# Design review: a nanobody against a bacterial hemerythrin-like protein

The starting design is a 125-residue nanobody (VHH) that sits against a helical face of a bacterial hemerythrin-like domain-containing protein. Each effect is judged from a predicted interface, so structures and outcomes alike are computed rather than measured.

Target sequence: MRHPSLILLSHDHHHGLALALRCRKQALGRIKPMGVQGLEERAKEVREFFANNLERHFQAEEEILFPLIRSYAAESHPVIEDLLKEHQRIRREMARLEEKASLAKILFDLGDLLERHIRREERELFPLFEKYAAPAEAEKIKEEVEKILAGRNPKSKI

Starting nanobody: QVQLQESGGGLVQPGGSLRLSCAASGFTSRILVMGWFRQAPGKEREFVAASFTGFGVTNYADSVKGRFTISTDNAKNTVYLQMNSLNSGDTAVYYCAAMRRGRVFFDYPEQYNYWGQGTQVTVSS

Structure prediction before any mutation:
């Protein structure tokens, strides 16, 4: 049911939700290995997911999807502002994954933030895109999102 | 060297029309957003209209909705602003602006990387 332009973003969201759950469980001592070793392994997994998936995911949202939705729908403005602040917070939390003494709390809080962030995008934002995006634009939007997710910058020419 | 050059400004009576053009040159990759801004004497530069050129999506300041239309001719690397039903509040220098990558706040002038030199529009009776 997800719009074709959003499918790859929603695949990242599925993986992000699973990771968010593992972060919270790890912080609560519910996944082996327990203790410092497990926390550090989870932190490494988060850094890798960020580098391999979320950086480009955030880029595609910030460069293509958010400005288009903001242009389509005035009601999206407050949600987009909040989501951008959450992007910044998630970026800042990556540096904090080096704080060994607080790592359990950091992972729990980051898992909670990531889950809430993803669910807002899926439940509040993506439906606005699906409501307003014209079918004639859809393939071009999909191509531009996919180029960014694959590590290619969009080419532009007037 | 990237350049934007506006043209089509001039003197017009209230109720009249003008069409502004902005020709882009020196770009090695596609421009994603083209915008029009204007500045009246003693005022800050304000948003008029923007086009996401590859997507056919446009946005307008409330003060110009229904009167102004932004459009593009990709073969000429040119964006246009058709201005109808002009009034004295539309008197300003109009600037073309561009960004190669989309940015969320396309109505904020600081989001744009490239600017033209401006063209004067004067509405007087």
């Amino acid at each position: 049911m997800r719009h074709p332009s959003l499918i790859l973003l929603s695949h990242d969201h599925h993986h992000g939700l699973a990771l968010a759950l593992r972060c919270r469980k790890q912080a609560l001592g519910r996944i082996k290995p327990m203790g410092v070793q497990g926390l550090e392994e989870r932190a490494k997994e988060v850094r890798e997911f960020f580098a391999n998936n979320l950086e480009r995911h955030f880029q595609a949202e910030e460069e293509i999807l958010f400005p288009l939705i903001r242009s389509y729908a005035a009601e999206s403005h407050p949600v987009i502002e909040d989501l951008l602040k959450e992007h910044q917070r998630i970026r800042r939390e990556m540096a904090r994954l080096e704080e060994k003494a607080s790592l359990a709390k950091i992972l729990f809080d980051l898992g909670d933030l990531l889950e809430r962030h993803i669910r807002r995008e899926e439940r509040e934002l993506f439906p606005l895109f699906e409501k307003y995006a014209a079918p004639a634009e859809a393939e071009k939007i999909k191509e531009e999102v996919e180029k960014i997710l694959a590590g290619r910058n969009p080419k532009s020419k007037i | 060297q990237v350049q934007l050059q506006e043209s089509g400004g001039g003197l017009v009576q209230p109720g009249g029309s003008l069409r502004l053009s902005c020709a882009a040159s020196g770009f090695t990759s596609r421009i994603l957003v083209m915008g029009w801004f204007r500045q009246a004497p003693g005022k800050e530069r304000e948003f008029v209209a923007a086009s996401f050129t590859g997507f056919g999506v446009t946005n307008y300041a409330d003060s110009v909705k229904g009167r102004f239309t932004i459009s593009t001719d990709n073969a000429k690397n040119t964006v246009y602003l058709q201005m109808n039903s002009l009034n004295s509040g539309d008197t300003a220098v109009y600037y073309c602006a561009a960004m190669r990558r989309g940015r969320v706040f396309f109505d904020y002038p600081e989001q744009y990387n490239y600017w033209g030199q401006g063209t004067q529009v004067t509405v007087s009776s």

Numbering is sequential along each chain and follows no antibody scheme. Target residues are labelled as such, and all others belong to the binder.

In CDR2, F52, F55 and V57 gather around target L68, while N59 hydrogen-bonds to the backbone of target S71. In CDR3, V104 and F105 meet at target L84, F106 rests on target S71, and R101 and D107 form salt bridges with target E63 and R70, respectively. R30 in CDR1 pairs with target E144, close to the like charge of target K140.

Each variant is built on and compared with the template, the best design so far.

## N59Y and G102K

N59Y replaces the amide bonded to the backbone of target S71, and G102K adds a long cation where glycine grazes target E62 and E63. Per the model, the pair probably lowers affinity sharply. No reliable pose emerges. A lost hydrogen bond or a crowded CDR3 could be responsible, and neither substitution is kept.

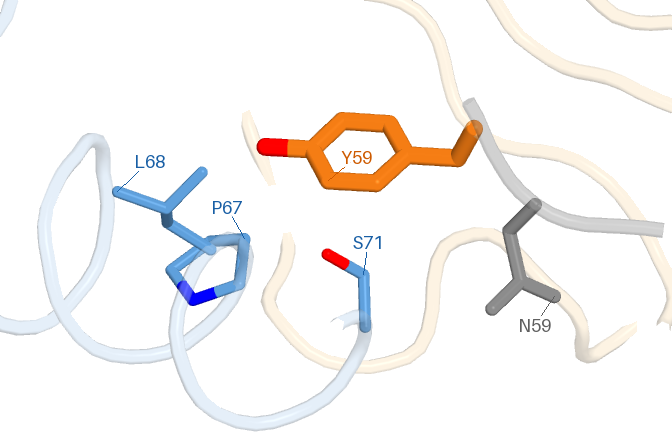
N59Y beside target P67, L68 and S71, with the old side chain gray, the new one orange and target residues blue. Only one of the repeated predictions is pictured each time, with dashes for its possible hydrogen bonds; only those that persist from model to model count as bonds in the text.

## G102N

This variant changes only the glycine beside target E62 and E63. The predicted outcome is a loss of affinity. N102 still only brushes those glutamates, and V104 loses its contact with target E62. The loop may need glycine's small size or backbone freedom, and G102 stays.

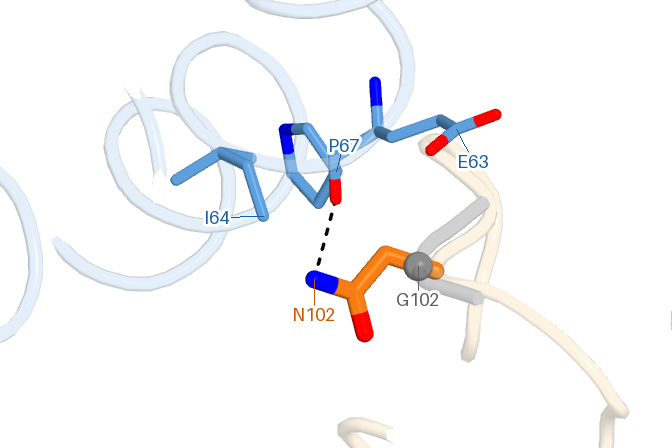
G102N with target E63, I64 and P67.

## F55L

F55 in CDR2 spans target I64, L68, K140, I141 and E144. In simulations of the complex, the F55L variant is predicted to bind about as favorably as the template. Leucine retains target L68, K140 and I141, suggesting that a smaller hydrophobe covers the essential part of this patch. The template keeps F55.

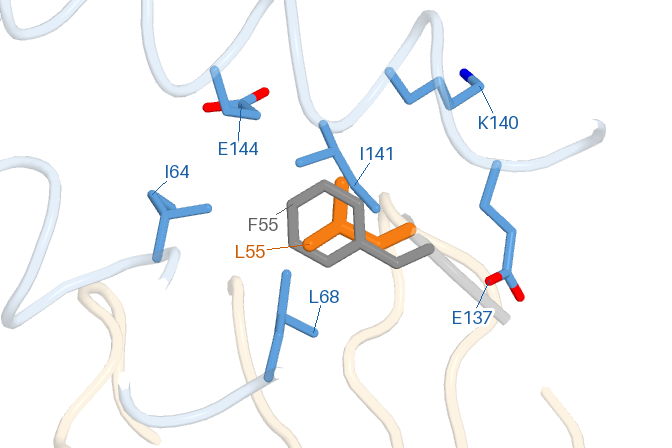
F55L with target I64, L68, E137, K140, I141 and E144.

## D107G

D107G removes the CDR3 carboxylate that pairs with target R70. The model indicates that this probably lowers affinity greatly. The nanobody cannot be placed with confidence, which would fit an anchoring role for the salt bridge, although glycine may also loosen the loop. D107 stays.

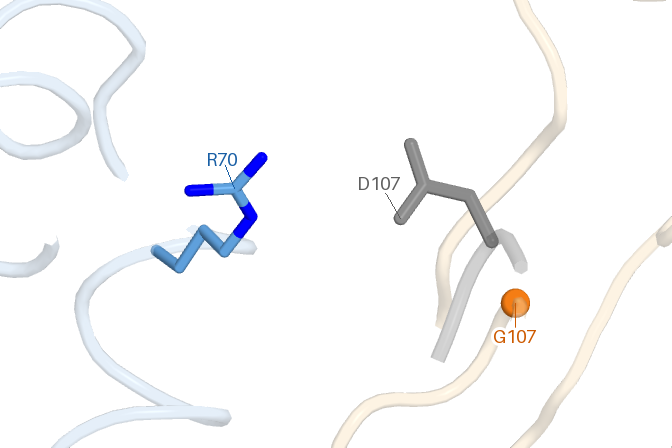
D107G with target R70.

## N59L and R103S

N59L removes the side chain bonded to target S71, and R103S shortens a CDR3 residue that skims target E62 and P67. The prediction is essentially no change in affinity. L59 lies against target S71, V104 trades target E62 for target P67 and I80, and F55 and V57 lose target L68 and Y72, respectively. The hydrogen bond seems dispensable here, perhaps offset by new packing. Neither substitution is adopted.

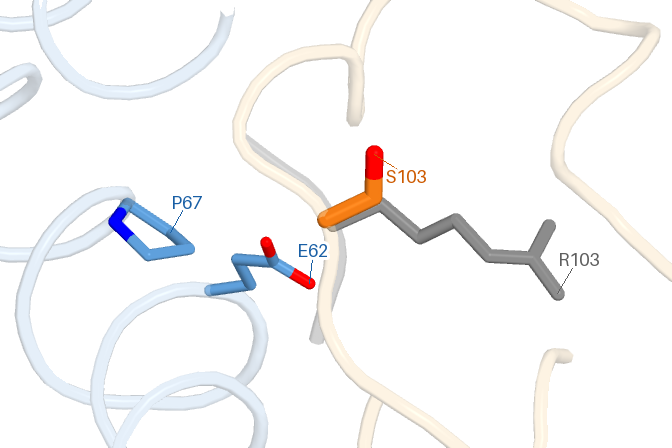
R103S with target E62 and P67.

## T53I

T53 lies in CDR2 and has no persistent contact with the target. The T53I variant is predicted to bind more favorably than the template and replaces it. Isoleucine makes no persistent contact either, so the contacts do not explain the gain. An indirect effect on the loop carrying F52 and F55 is possible.

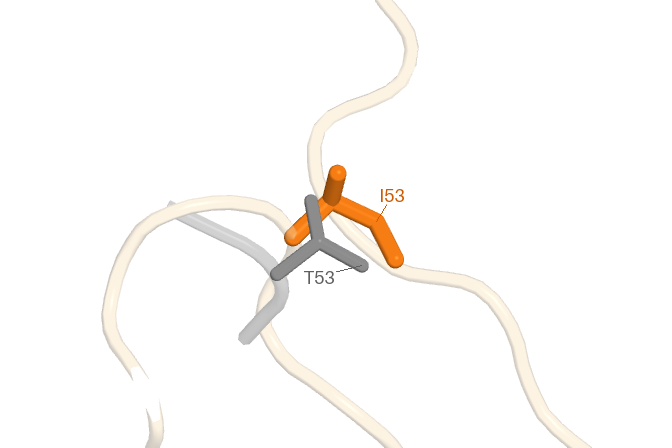
T53I, with no target residue near enough to draw.

## R30Y and F52V

R30Y removes the charge paired with target E144, while F52V takes away the ring covering target P67, L68 and S71. Per the model, the combination probably weakens binding severely. There is no dependable pose to inspect. Valine may be too short for the patch, but its effect cannot be separated from that of R30Y. Both are dropped.

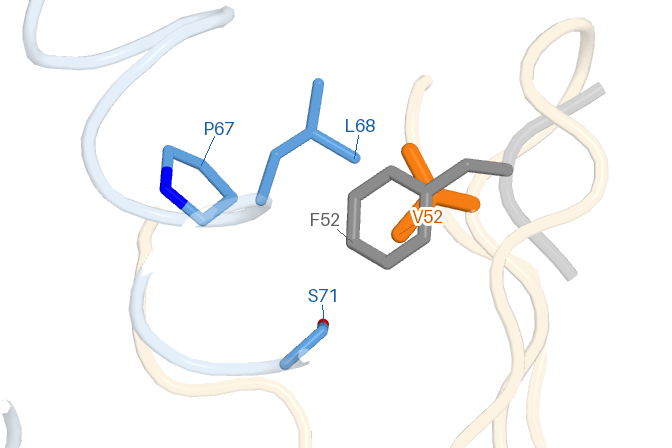
F52V with target P67, L68 and S71.

## G102N and V104I

G102N, beside target E62 and E63, now accompanies V104I. In the template, V104 touches target F66 and L84 and makes a backbone hydrogen bond to target R70. The predicted outcome is a large loss of affinity.

I104 contacts target F66, P67 and L84 without that bond, and N102 grazes only target E62. Elsewhere, L32 loses target I64, V57 loses target Y72, and N59 loses its hydrogen bond. Added bulk in CDR3 may shift the wider interface, though the share due to V104I is unknown. Neither is kept.

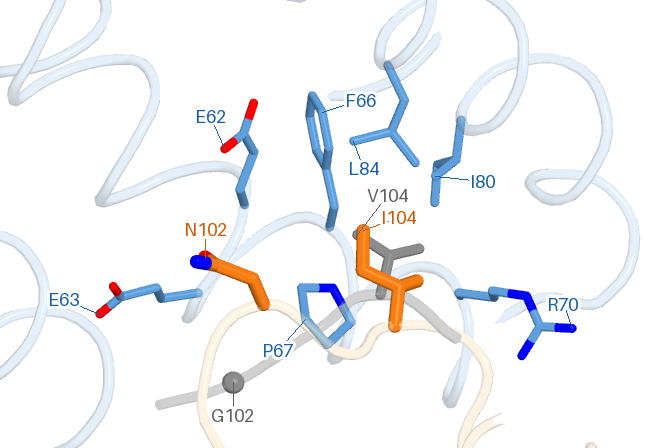
V104I and G102N with target E62, E63, F66, P67, R70, I80 and L84.

## D107W

D107W puts a large aromatic in place of the acid bridging to target R70. From simulations, this variant is expected to bind less favorably than the template. Tryptophan lies against target R70 and V104 gains target P67 and I80, but L32, F55 and V57 each give up some packing. Nonpolar contact appears to be an incomplete substitute for the charge pair, and D107 stays.

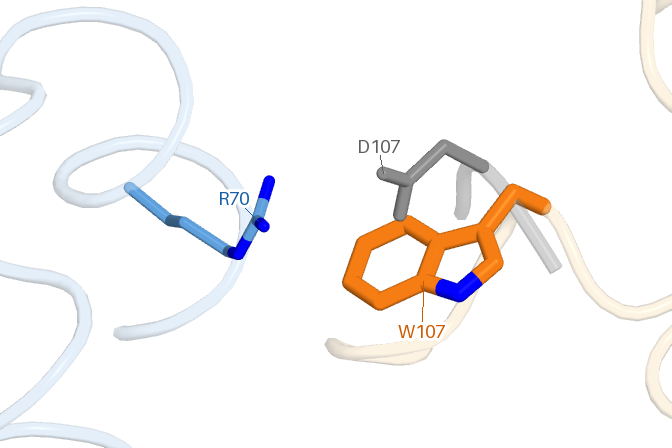
D107W with target R70.

## F52L

F52L exchanges the ring over target P67, L68 and S71 for a branched hydrophobe. According to the model, it probably lowers affinity. Leucine keeps target P67 and L68 but misses target S71. Among other shifts, R101 replaces R30 as the partner of target E144. The ring's breadth likely suits this stretch of helix, and F52 stays.

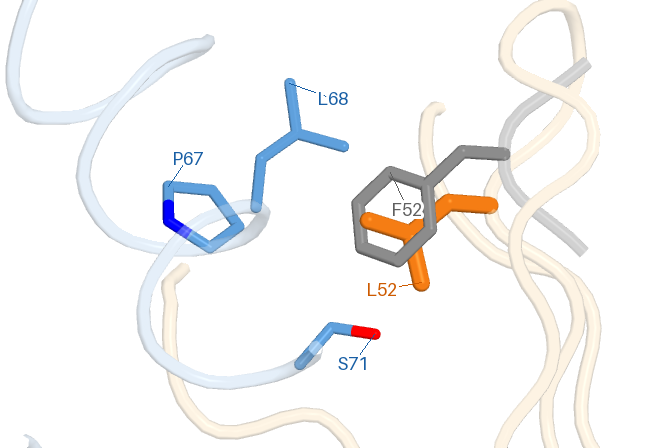
F52L with target P67, L68 and S71.

## T58D and F106H

Both substitutions lie near target S71, which T58 in CDR2 brushes and F106 in CDR3 rests against. The prediction is a large gain of affinity, and this variant becomes the template.

H106 remains on target S71, while D58 has no lasting contact. L32 moves from target I64 to target P67. R101 picks up target I64 and switches its salt bridge from target E63 to target E144, which R30 releases. A smaller, polar ring may suit the serine better, but this variant alone cannot assign the credit.

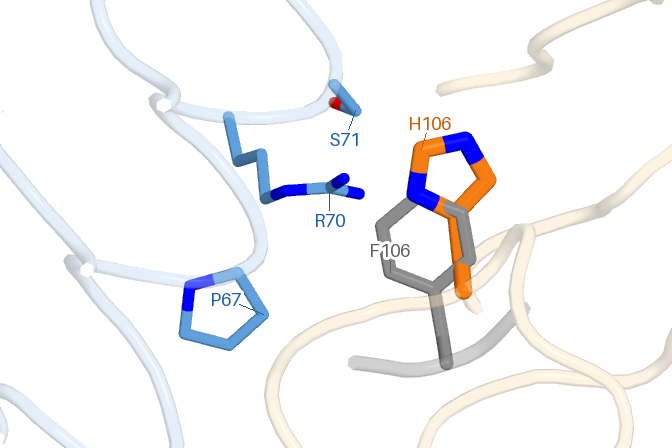
F106H with target P67, R70 and S71.

## H106F

H106F restores phenylalanine against target S71 while retaining D58. In simulations, the variant is predicted to bind far less favorably than the template. F106 still touches target S71, but F52 no longer does, and R30 and R101 regain their earlier salt bridges. Histidine therefore appears central to the preceding gain, perhaps by letting neighboring residues settle better, and it stays.

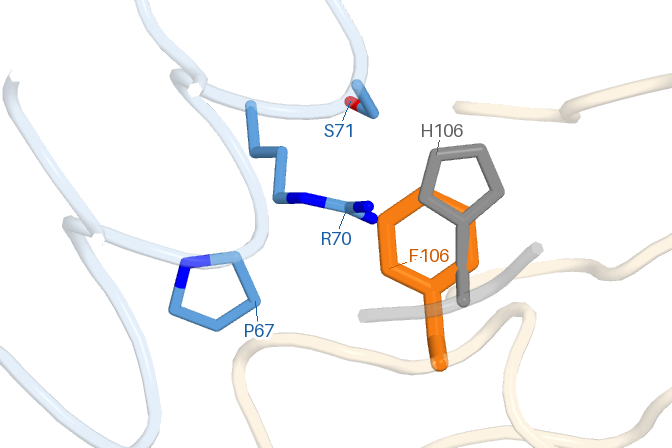
H106F with target P67, R70 and S71.

## G102N and D107N

G102N adds a side chain near target E62 and E63, and D107N neutralizes the partner of target R70. Per the model, the pair probably lowers affinity steeply. No trustworthy pose results. Earlier single substitutions at both positions were unfavorable, so loop strain and the missing charge may each contribute. The template is unchanged.

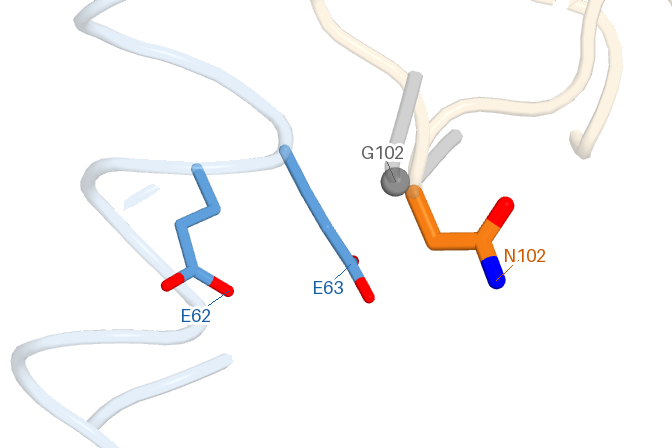
G102N with target E62 and E63.

## V57D and F105V

V57D puts an acid where valine touches target L68 and E137, and F105V shrinks the residue lying across target R70, E81 and L84. The predicted outcome is a large loss of affinity, with no well-defined pose. Repulsion from target E137 and lost aromatic packing are both plausible causes. Neither substitution is kept.

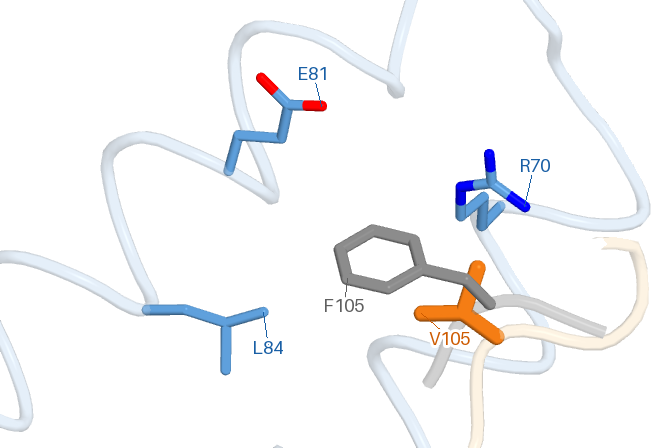
F105V laid onto the template's pose, with target R70, E81 and L84.

## F52N and G56Y

F52N places a small amide where the ring covers target P67, L68 and S71, and G56Y enlarges a glycine at the edge of target E137. This variant is predicted to bind far less favorably than the template and is discarded. Its placement is uncertain. Lost hydrophobic cover would agree with the F52L result, and tyrosine may also distort CDR2.

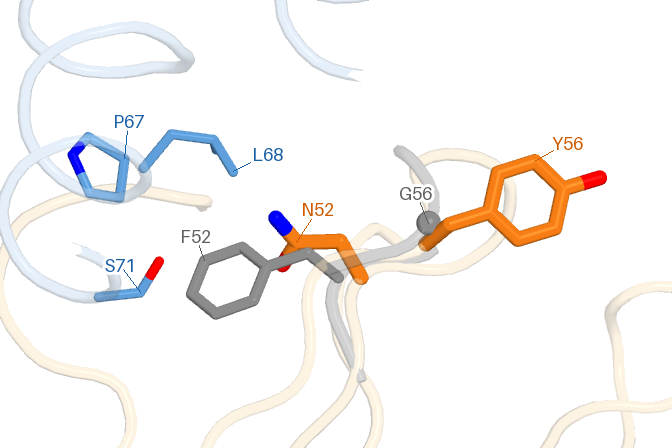
F52N and G56Y laid onto the template's pose, with target P67, L68 and S71.

## V57R and R101L

V57R adds a cation beside target L68 and E137. R101L removes one that touches target E63 and I64 and pairs with target E144. The model suggests that affinity probably changes little.

R57 contacts target L68 and Y72 and forms a salt bridge with target E137. L101 keeps only target E63, while R30 regains target E144. Gains and losses may cancel, and the template stands.

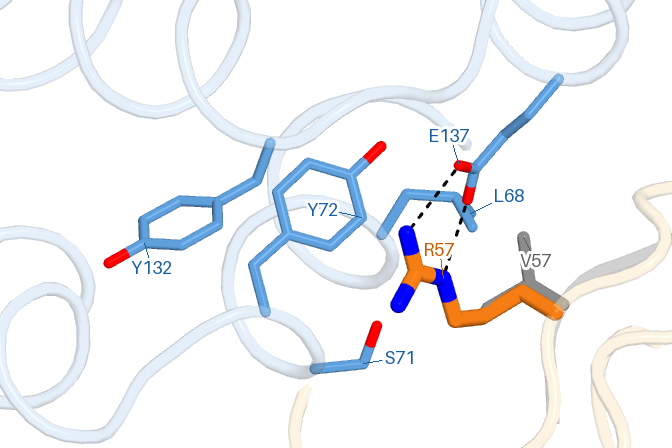
V57R with target L68, S71, Y72, Y132 and E137.

## Y108I

Y108I replaces a CDR3 tyrosine that only skirts target R70 and E81. The prediction is no appreciable change in affinity. Isoleucine has no sustained target contact, suggesting that this position is peripheral. The template retains Y108.

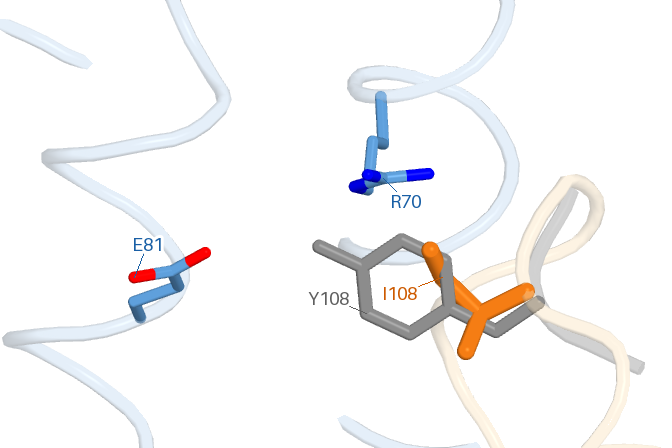
Y108I with target R70 and E81.

## D107E

D107E lengthens the acid paired with target R70 by one methylene. From simulations, the variant is expected to bind about as favorably as the template. The salt bridge survives, V104 gains a backbone hydrogen bond to target R70, and H106 loses target S71. Charge seems to matter more than exact length here. The substitution is not adopted.

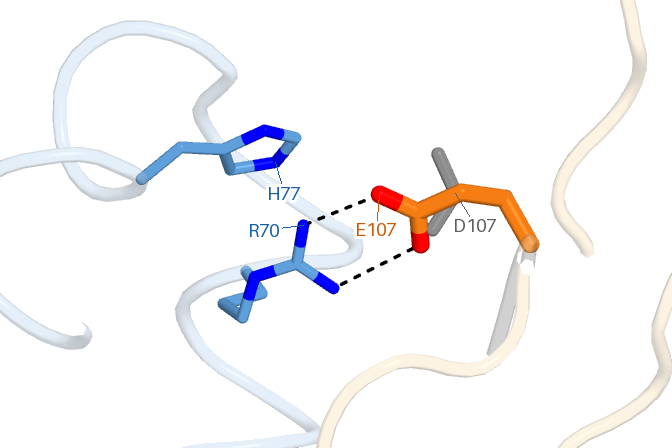
D107E with target R70 and H77.

## Final design: T53I, T58D and F106H

The best design carries T53I, T58D and F106H. It has a confidently modelled interface and is predicted to bind far more favorably than the starting nanobody.

Final sequence: QVQLQESGGGLVQPGGSLRLSCAASGFTSRILVMGWFRQAPGKEREFVAASFIGFGVDNYADSVKGRFTISTDNAKNTVYLQMNSLNSGDTAVYYCAAMRRGRVFHDYPEQYNYWGQGTQVTVSS

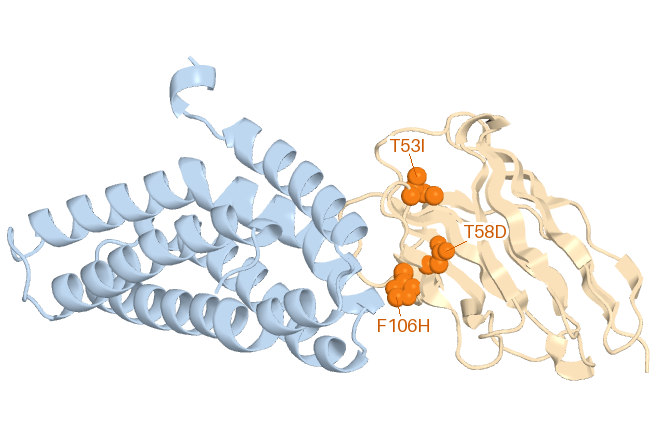
The final complex, with the target pale blue, the binder pale orange and the side chains from T53I, T58D and F106H as orange spheres.

## What this target wants from a binder

The predictions favor hydrophobic cover around target P67 and L68, with phenylalanine at binder position 52 and either phenylalanine or leucine at 55. Isoleucine is preferred to threonine at 53, apparently indirectly. In CDR3, they favor an acid at 107 for target R70 and histidine at 106 against target S71, although histidine is only examined alongside D58. V104 and F105 cover the area around target L84 and are reasonable to keep, though neither is changed in isolation.

Positions 103 and 108 appear more permissive, and arginine at 57 is tolerated together with R101L. The predictions argue against shrinking F52, removing the charge at 107, restoring F106 or adding a side chain at G102. An acid at 57, facing target E137, is also suspect, on the weaker evidence of a paired substitution.